# A helical minibinder against flagellar assembly factor FliW

The target was the flagellar assembly factor FliW from Eubacteriales. Its binding site, formed largely by loops, combined aromatic and aliphatic side chains with several glutamates.

Target sequence: MNIYTKYFGNIKIDPRKIITFPKGIPAFEKSKQYVLLEIEENDNFQCLQSIENVEVAFFLIVPWNFFPDYELNIPQEDLKELKITKIEQVALYNIVSISENLQKMTANLLAPIVINQETLQGKQVILHQENYHTKHPLLFDEKKEEV

Starting sequence of the 94-residue minibinder: SKAYIRFLIKVAKIILGLLKILRRIGVDKDELDSIVDISANFAKNLPPKQARELREVIKGVKGKERPYEERLAIVLRMIKYFKRAIAELKAMLN

Modelled complex:
């Protein structure tokens, strides 16, 4: 099927890869069907594109490429809602905020995107860990260490 | 050391990913200046050949107003550089 995308023009997608967010994503609850788009030969970033609204698209990272110590305890309630019973079912991503100053890019480590890869259902899950926030710097801290 | 080379490859791949995003979303002046600053800082860590080549690619880019086609051409040159630099760094591991 053909879809219009915010950043990739008109593309052909496999309908079997459509991911359903039954409750949508906070602030974008009307968009419930998404596709993951790869950004050419690069494993660090992907794009989550609404098939229902061309203007709704999110850049994602796999967190451990940027935050190797990222530890998450997905609430049992969310695991049950997503019907996750095995770790192999889990795909996990974090939404990044890209600004005009790329050194100020941030990742939302508080609320990862969690997808059951078998059912293709997803949810933005809010973690209950006090050290995670919505705006963690993605790139190196601009402050240089004093010697 | 091989650990340091692997770190350089990781950072280069991140910058390459950002360049590919900019190509897709359209690159404005502030975004181009930002990725040039990131690249200039990265060049300080590269082996001499790769550092010289990166500095040449980004020379005179920051701070100039340009039509979109020129900004895109610069992004495409930077993508070509980073693809080559990653391959050369990987070769240093073996």

All structures and binding outcomes here came from computation, not measurement. Each design was compared with the parent sequence, the best one up to that point, and its changes were carried forward only where stated.

## Ile14Ala

The predicted effect of Ile14Ala was a looser hold on the target. Ile14, in the binder's first helix, had rested against target Phe66, whereas the alanine design could not be placed reliably. Alanine was probably too short to cover the aromatic ring.

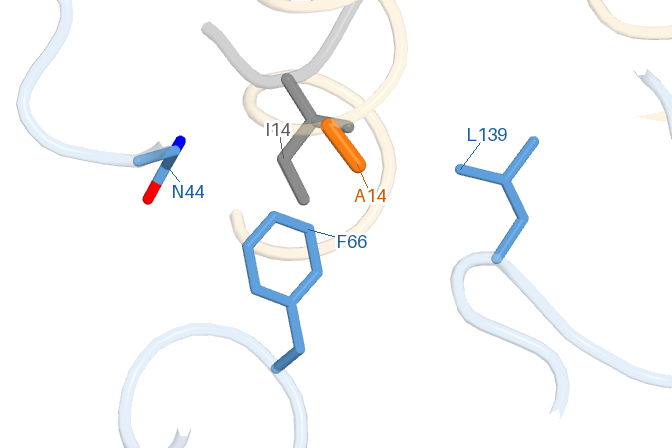
Ile14Ala near target Asn44, Phe66 and Leu139, with the old side chain gray, the new one orange and target residues blue. Dashes in these pictures mark polar contacts in a single prediction; only those that persist from model to model count as bonds in the text.

## Lys13His

With Lys13His, the binder was expected to be a looser partner. Lys13, in the first helix, had hydrogen-bonded to target Asn42, and the new design had no dependable binding geometry. That bond used the binder's backbone, so it did not explain why the side chain mattered.

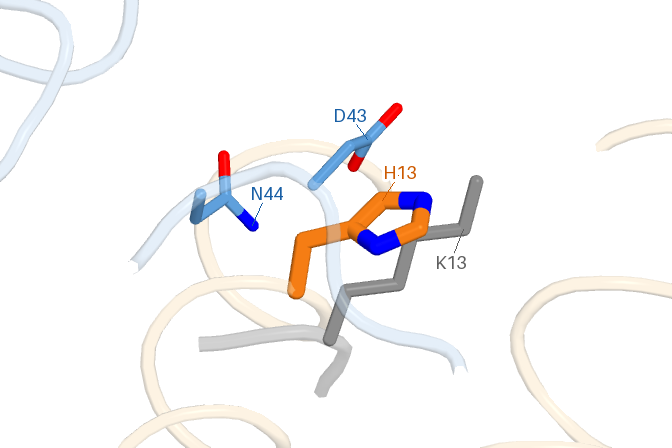
Lys13His beside target Asp43 and Asn44.

## Ile25Leu + Asp30Leu

After Ile25Leu + Asp30Leu, the binder was predicted to bind more loosely. In the first helix, Ile25 had met target Tyr7 and Phe59; in the second, Asp30 had lain near the like charge of target Glu100. No convincing complex emerged despite the removal of that possible repulsion, and neither change could be blamed alone.

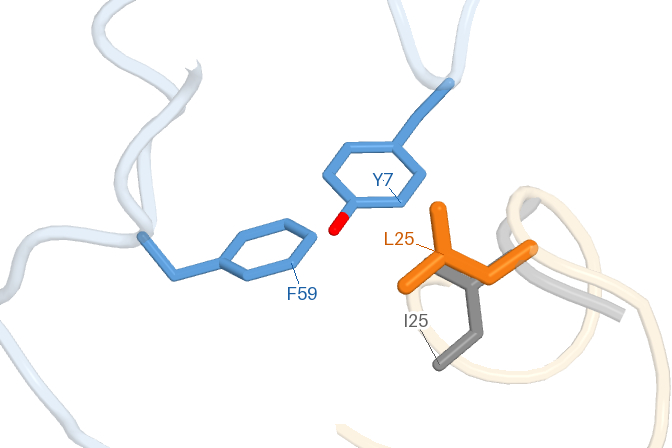
Ile25Leu overlaid on the parent's pose, with target Tyr7 and Phe59.

## Lys13Leu + Ser34Tyr

The Lys13Leu + Ser34Tyr design was expected to bind less avidly than the parent sequence. Lys13 had made its backbone bond, while Ser34, in the second helix, had hydrogen-bonded to target Asn101 and the backbone of Leu102. The new arrangement was uncertain. Tyrosine may have crowded this target loop, though its effect was not isolated.

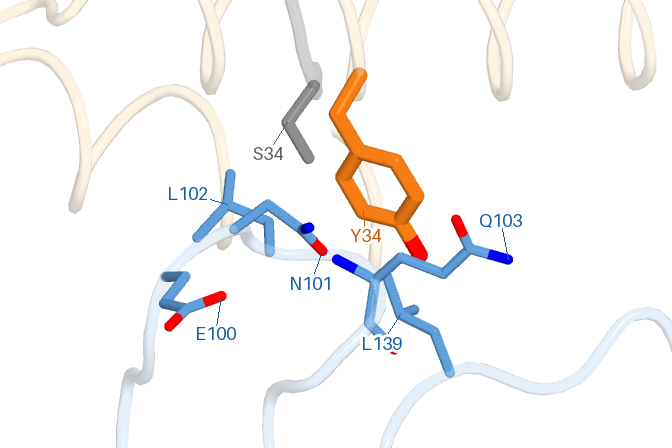
Ser34Tyr with target residues Glu100 to Gln103 and Leu139.

## Ile35Val + Lys44Asp

Ile35Val + Lys44Asp was predicted to weaken binding. Of these second-helix residues, Ile35 had touched target Leu102, while Lys44 had no lasting partner. With no trustworthy model of the complex, reduced nonpolar contact and charge reversal both remained possible causes.

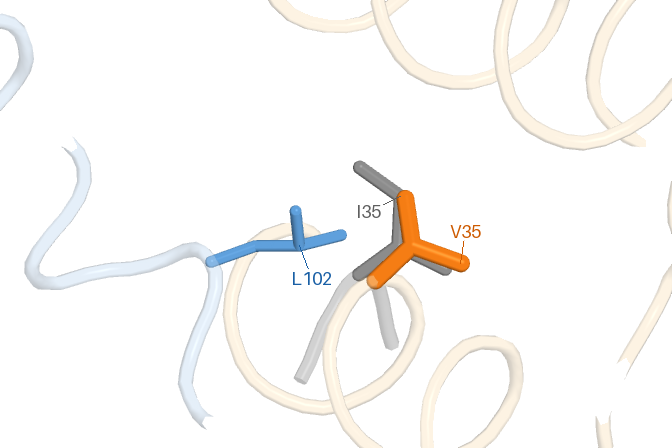
Ile35Val next to target Leu102.

## Leu22Ile

With Leu22Ile, computed binding stayed about level. Leu22, in the first helix, had only grazed target Leu102. Isoleucine packed against it, and binder Lys20 gained a hydrogen bond to the backbone of target Glu40. The added contacts brought no clear advantage, so leucine stayed.

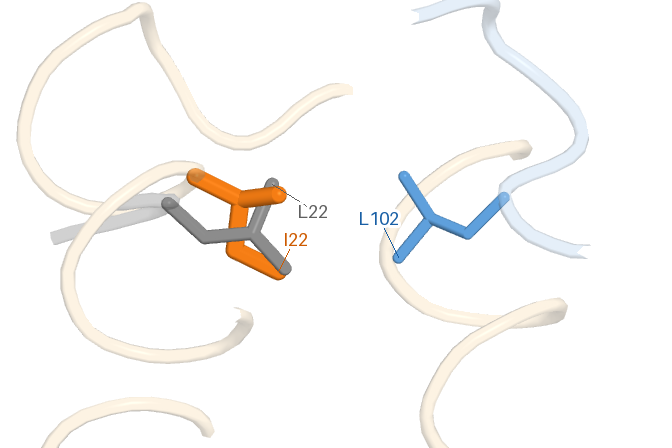
Leu22Ile beside target Leu102.

## Ile38Tyr

The modelled effect of Ile38Tyr was a looser grip. Ile38, in the second helix, had lain against target Leu102 and Gln103, but the tyrosine design had no well-defined placement. A long ring with a polar tip may have fitted poorly where a compact hydrocarbon had sat.

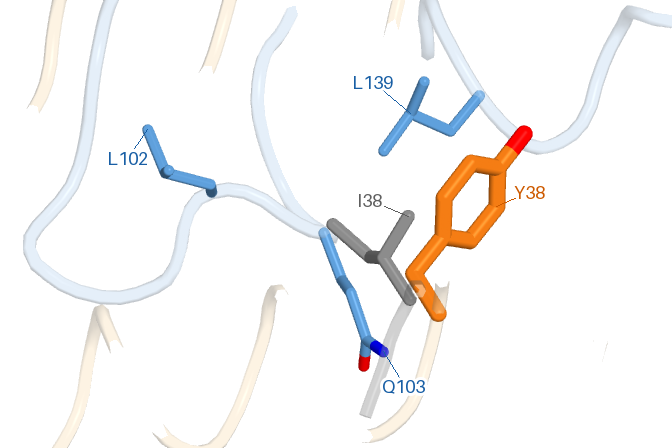
Ile38Tyr with target Leu102, Gln103 and Leu139.

## Lys20Tyr

Lys20Tyr made the binder a tighter predicted partner and was carried forward. Both side chains, at this first-helix position, leaned on target Glu40, so the contacts offered no clear explanation. The ring may have supplied a broader, less flexible packing surface.

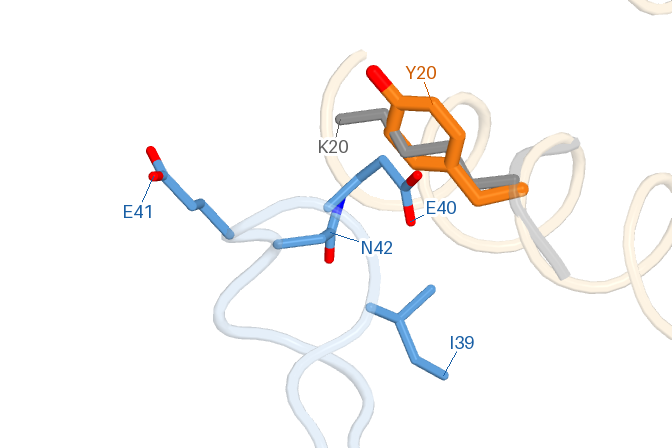
Lys20Tyr alongside target residues Ile39 to Asn42.

## Leu18Ile

After Leu18Ile, the binder was expected to bind much as before, and leucine was retained. From the first helix, either isomer reached target Phe45, Met105 and Leu139. This hydrophobic patch apparently tolerated both branching patterns.

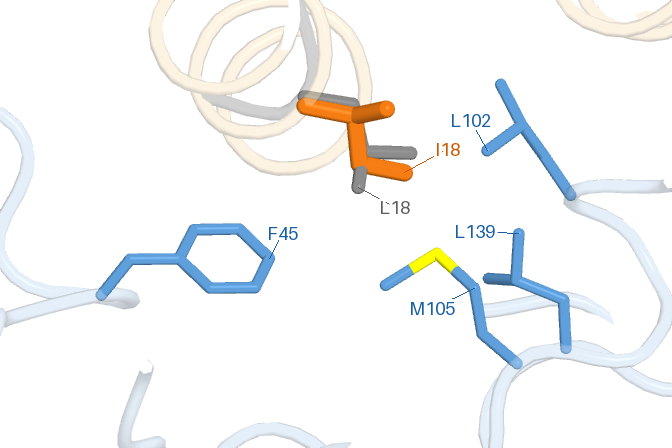
Leu18Ile among target Phe45, Leu102, Met105 and Leu139.

## Arg24Leu + Asn45Lys

The Arg24Leu + Asn45Lys design was predicted to bind more avidly and became the parent sequence. Arg24, in the first helix, had touched target Phe8 and formed a salt bridge with Glu40. Leucine gave up the bridge and nestled among target Tyr7, Phe8 and Ile39. In the second helix, Lys45 paired with target Glu142, where asparagine had made no steady contact.

Both changes plausibly suited their surroundings, one nonpolar and the other acidic. Credit could not be divided between them, and contacts around target Leu102 also shifted.

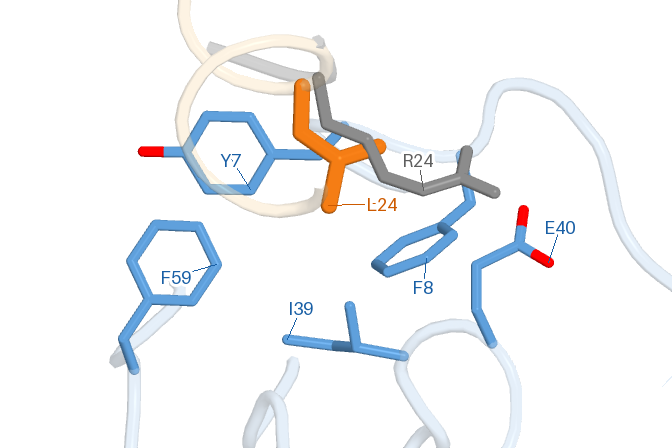
Arg24Leu with target Tyr7, Phe8, Ile39, Glu40 and Phe59.

## Arg23Phe + Ser34Glu

Arg23Phe + Ser34Glu was predicted to weaken binding greatly. Arg23, in the first helix, had formed a salt bridge with target Glu40, whereas phenylalanine found no steady partner. Ser34 had engaged target Gln103; glutamate instead met Asn101 and Leu102, hydrogen-bonding to the latter's backbone. Binder Glu31 and Ile38 lost contacts with the same loop. The missing bridge and the extra acid near target Glu100 could each have contributed.

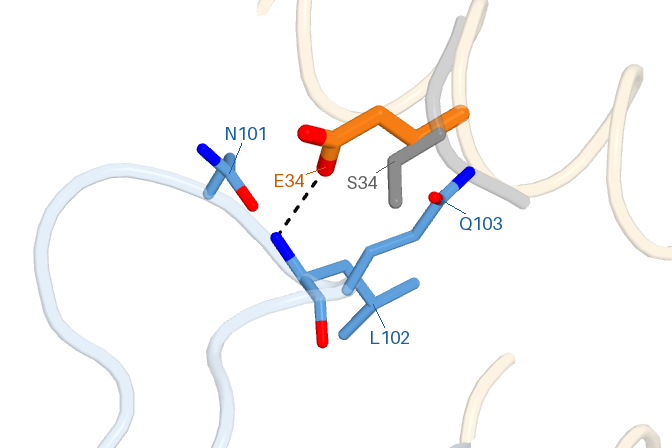
Ser34Glu beside target Asn101, Leu102 and Gln103.

## Asp28Thr

With Asp28Thr, computed binding went up, and the change was kept. Asp28, in the loop between the first two helices, had no persistent contact in the parent sequence, while threonine brushed target Glu100. Binder Leu22 regained contact with target Leu102 and binder Asp30 approached Glu100, although two hydrogen bonds to that target loop disappeared. Removing a negative charge near Glu100 may have eased repulsion.

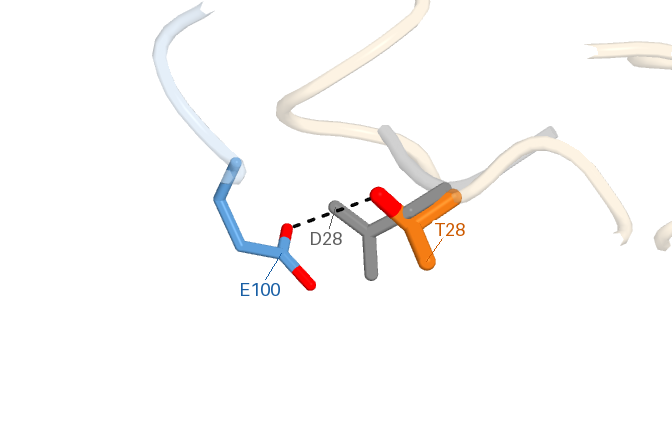
Asp28Thr near target Glu100.

## Val11Arg + Glu31Gln

The predicted effect of Val11Arg + Glu31Gln was a tighter hold, and both changes were carried forward. Val11, in the first helix, had lacked a steady partner in the parent sequence; arginine lay against target Phe140 and formed a salt bridge with Glu145. In the second helix, Gln31 kept glutamate's contact with target Glu100 and added a hydrogen bond between their backbones. Binder Ile14 also reached target Phe140, and binder Asn41 reached Glu142. A new charge pair, reduced repulsion or both could have accounted for the gain.

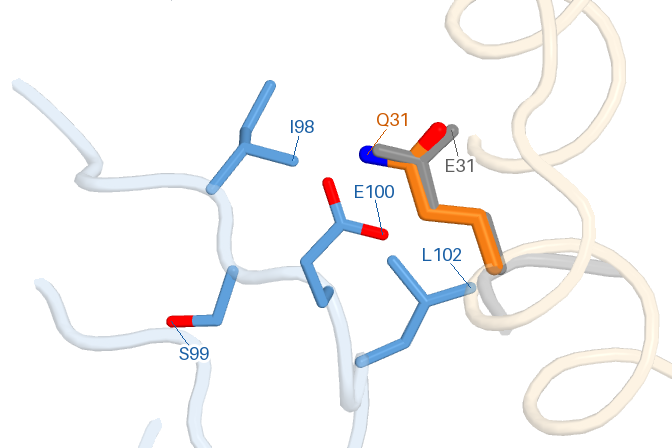
Glu31Gln with target Ile98, Ser99, Glu100 and Leu102.

## Phe7Asn + Ile14Val

Phe7Asn + Ile14Val left the binder an essentially unchanged partner in the prediction and was not adopted. Phe7, in the first helix, had only skimmed target Glu145, and asparagine made no lasting contact. Val14 still met target Phe66 but lost Asn44 and Phe140, while binder Asn41 and Lys45 lost target Glu142. Set beside the alanine design, this suggested that covering Phe66 mattered more than those other contacts.

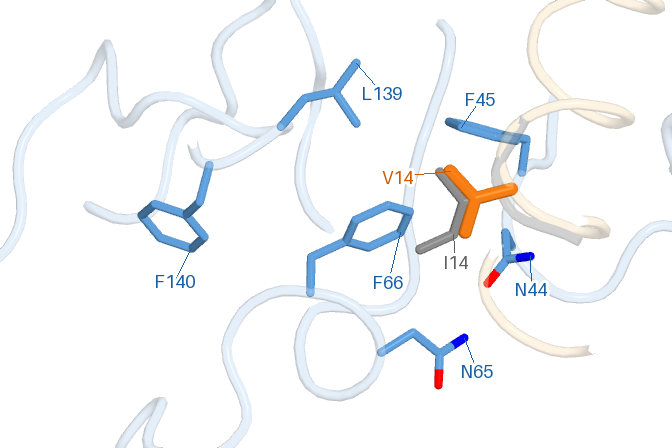
Ile14Val amid target Asn44, Phe45, Phe66 and Phe140.

## Ile14Tyr + Leu22Phe

After Ile14Tyr + Leu22Phe, the binder was predicted to bind far more loosely. Tyr14 kept target Phe66 but exchanged Asn44 and Phe140 for Phe45, while Phe22, like leucine, touched target Leu102. Despite some gains elsewhere, binder Arg11 lost its salt bridge, and binder Leu18 and Asn41 lost target Leu139 and Glu142, respectively. Either larger ring may have displaced the target's C-terminal segment.

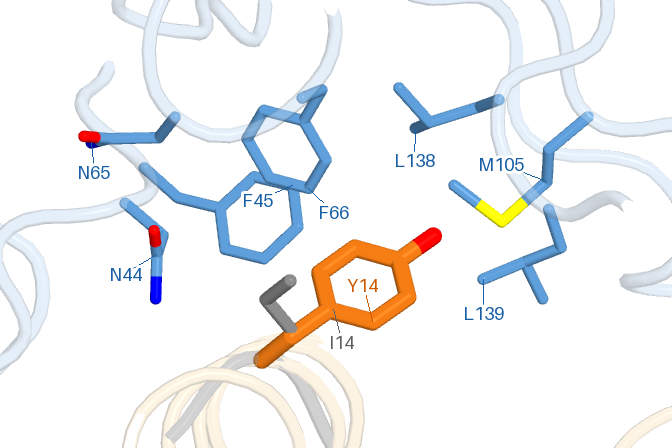
Ile14Tyr with target Asn44, Phe45, Phe66, Met105 and Leu139.

## The resulting binder and the preferences of FliW

The best design overall was Val11Arg + Lys20Tyr + Arg24Leu + Asp28Thr + Glu31Gln + Asn45Lys. It was predicted to bind far better than the starting sequence, with a confidently modelled interface.

Final sequence: SKAYIRFLIKRAKIILGLLYILRLIGVTKDQLDSIVDISANFAKKLPPKQARELREVIKGVKGKERPYEERLAIVLRMIKYFKRAIAELKAMLN

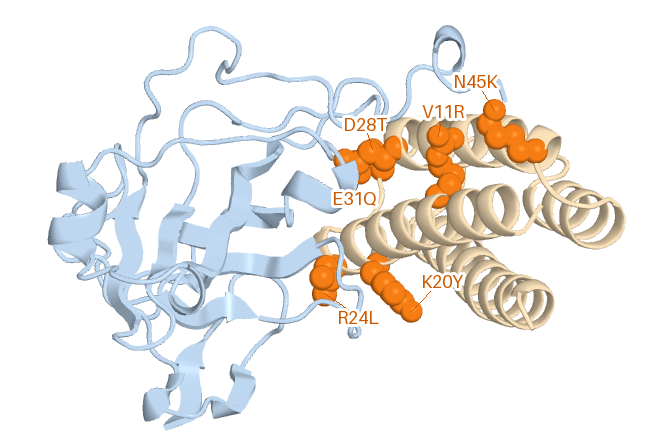
The final complex, with the target pale blue, the binder pale orange and side chains that differ from the start as orange spheres.

The predictions favored an interface carried by medium-sized aliphatic side chains. On the binder's first helix, Ile14 covered target Phe66, Leu18 and Ile21 shared target Phe45, and Leu24 and Ile25 met the patch around target Tyr7. Binder Leu22, Ile35 and Ile38 gathered around target Leu102, beside a small, hydrogen-bonding serine at binder position 34.

Around this core, the favored designs answered the target's glutamates with positive or neutral groups. Binder Arg11, Arg23 and Lys45 paired with target Glu145, Glu40 and Glu142, respectively. Binder Tyr20 rested on target Ile39 and Glu40, and uncharged Thr28 and Gln31 faced target Glu100.

The predictions disfavored alanine at binder position 14, histidine at 13 and tyrosine at 38. Less certainly, because the changes came in pairs, they argued against aromatic rings at 14 or 22, a bulky or acidic residue at 34, and the loss of Arg23.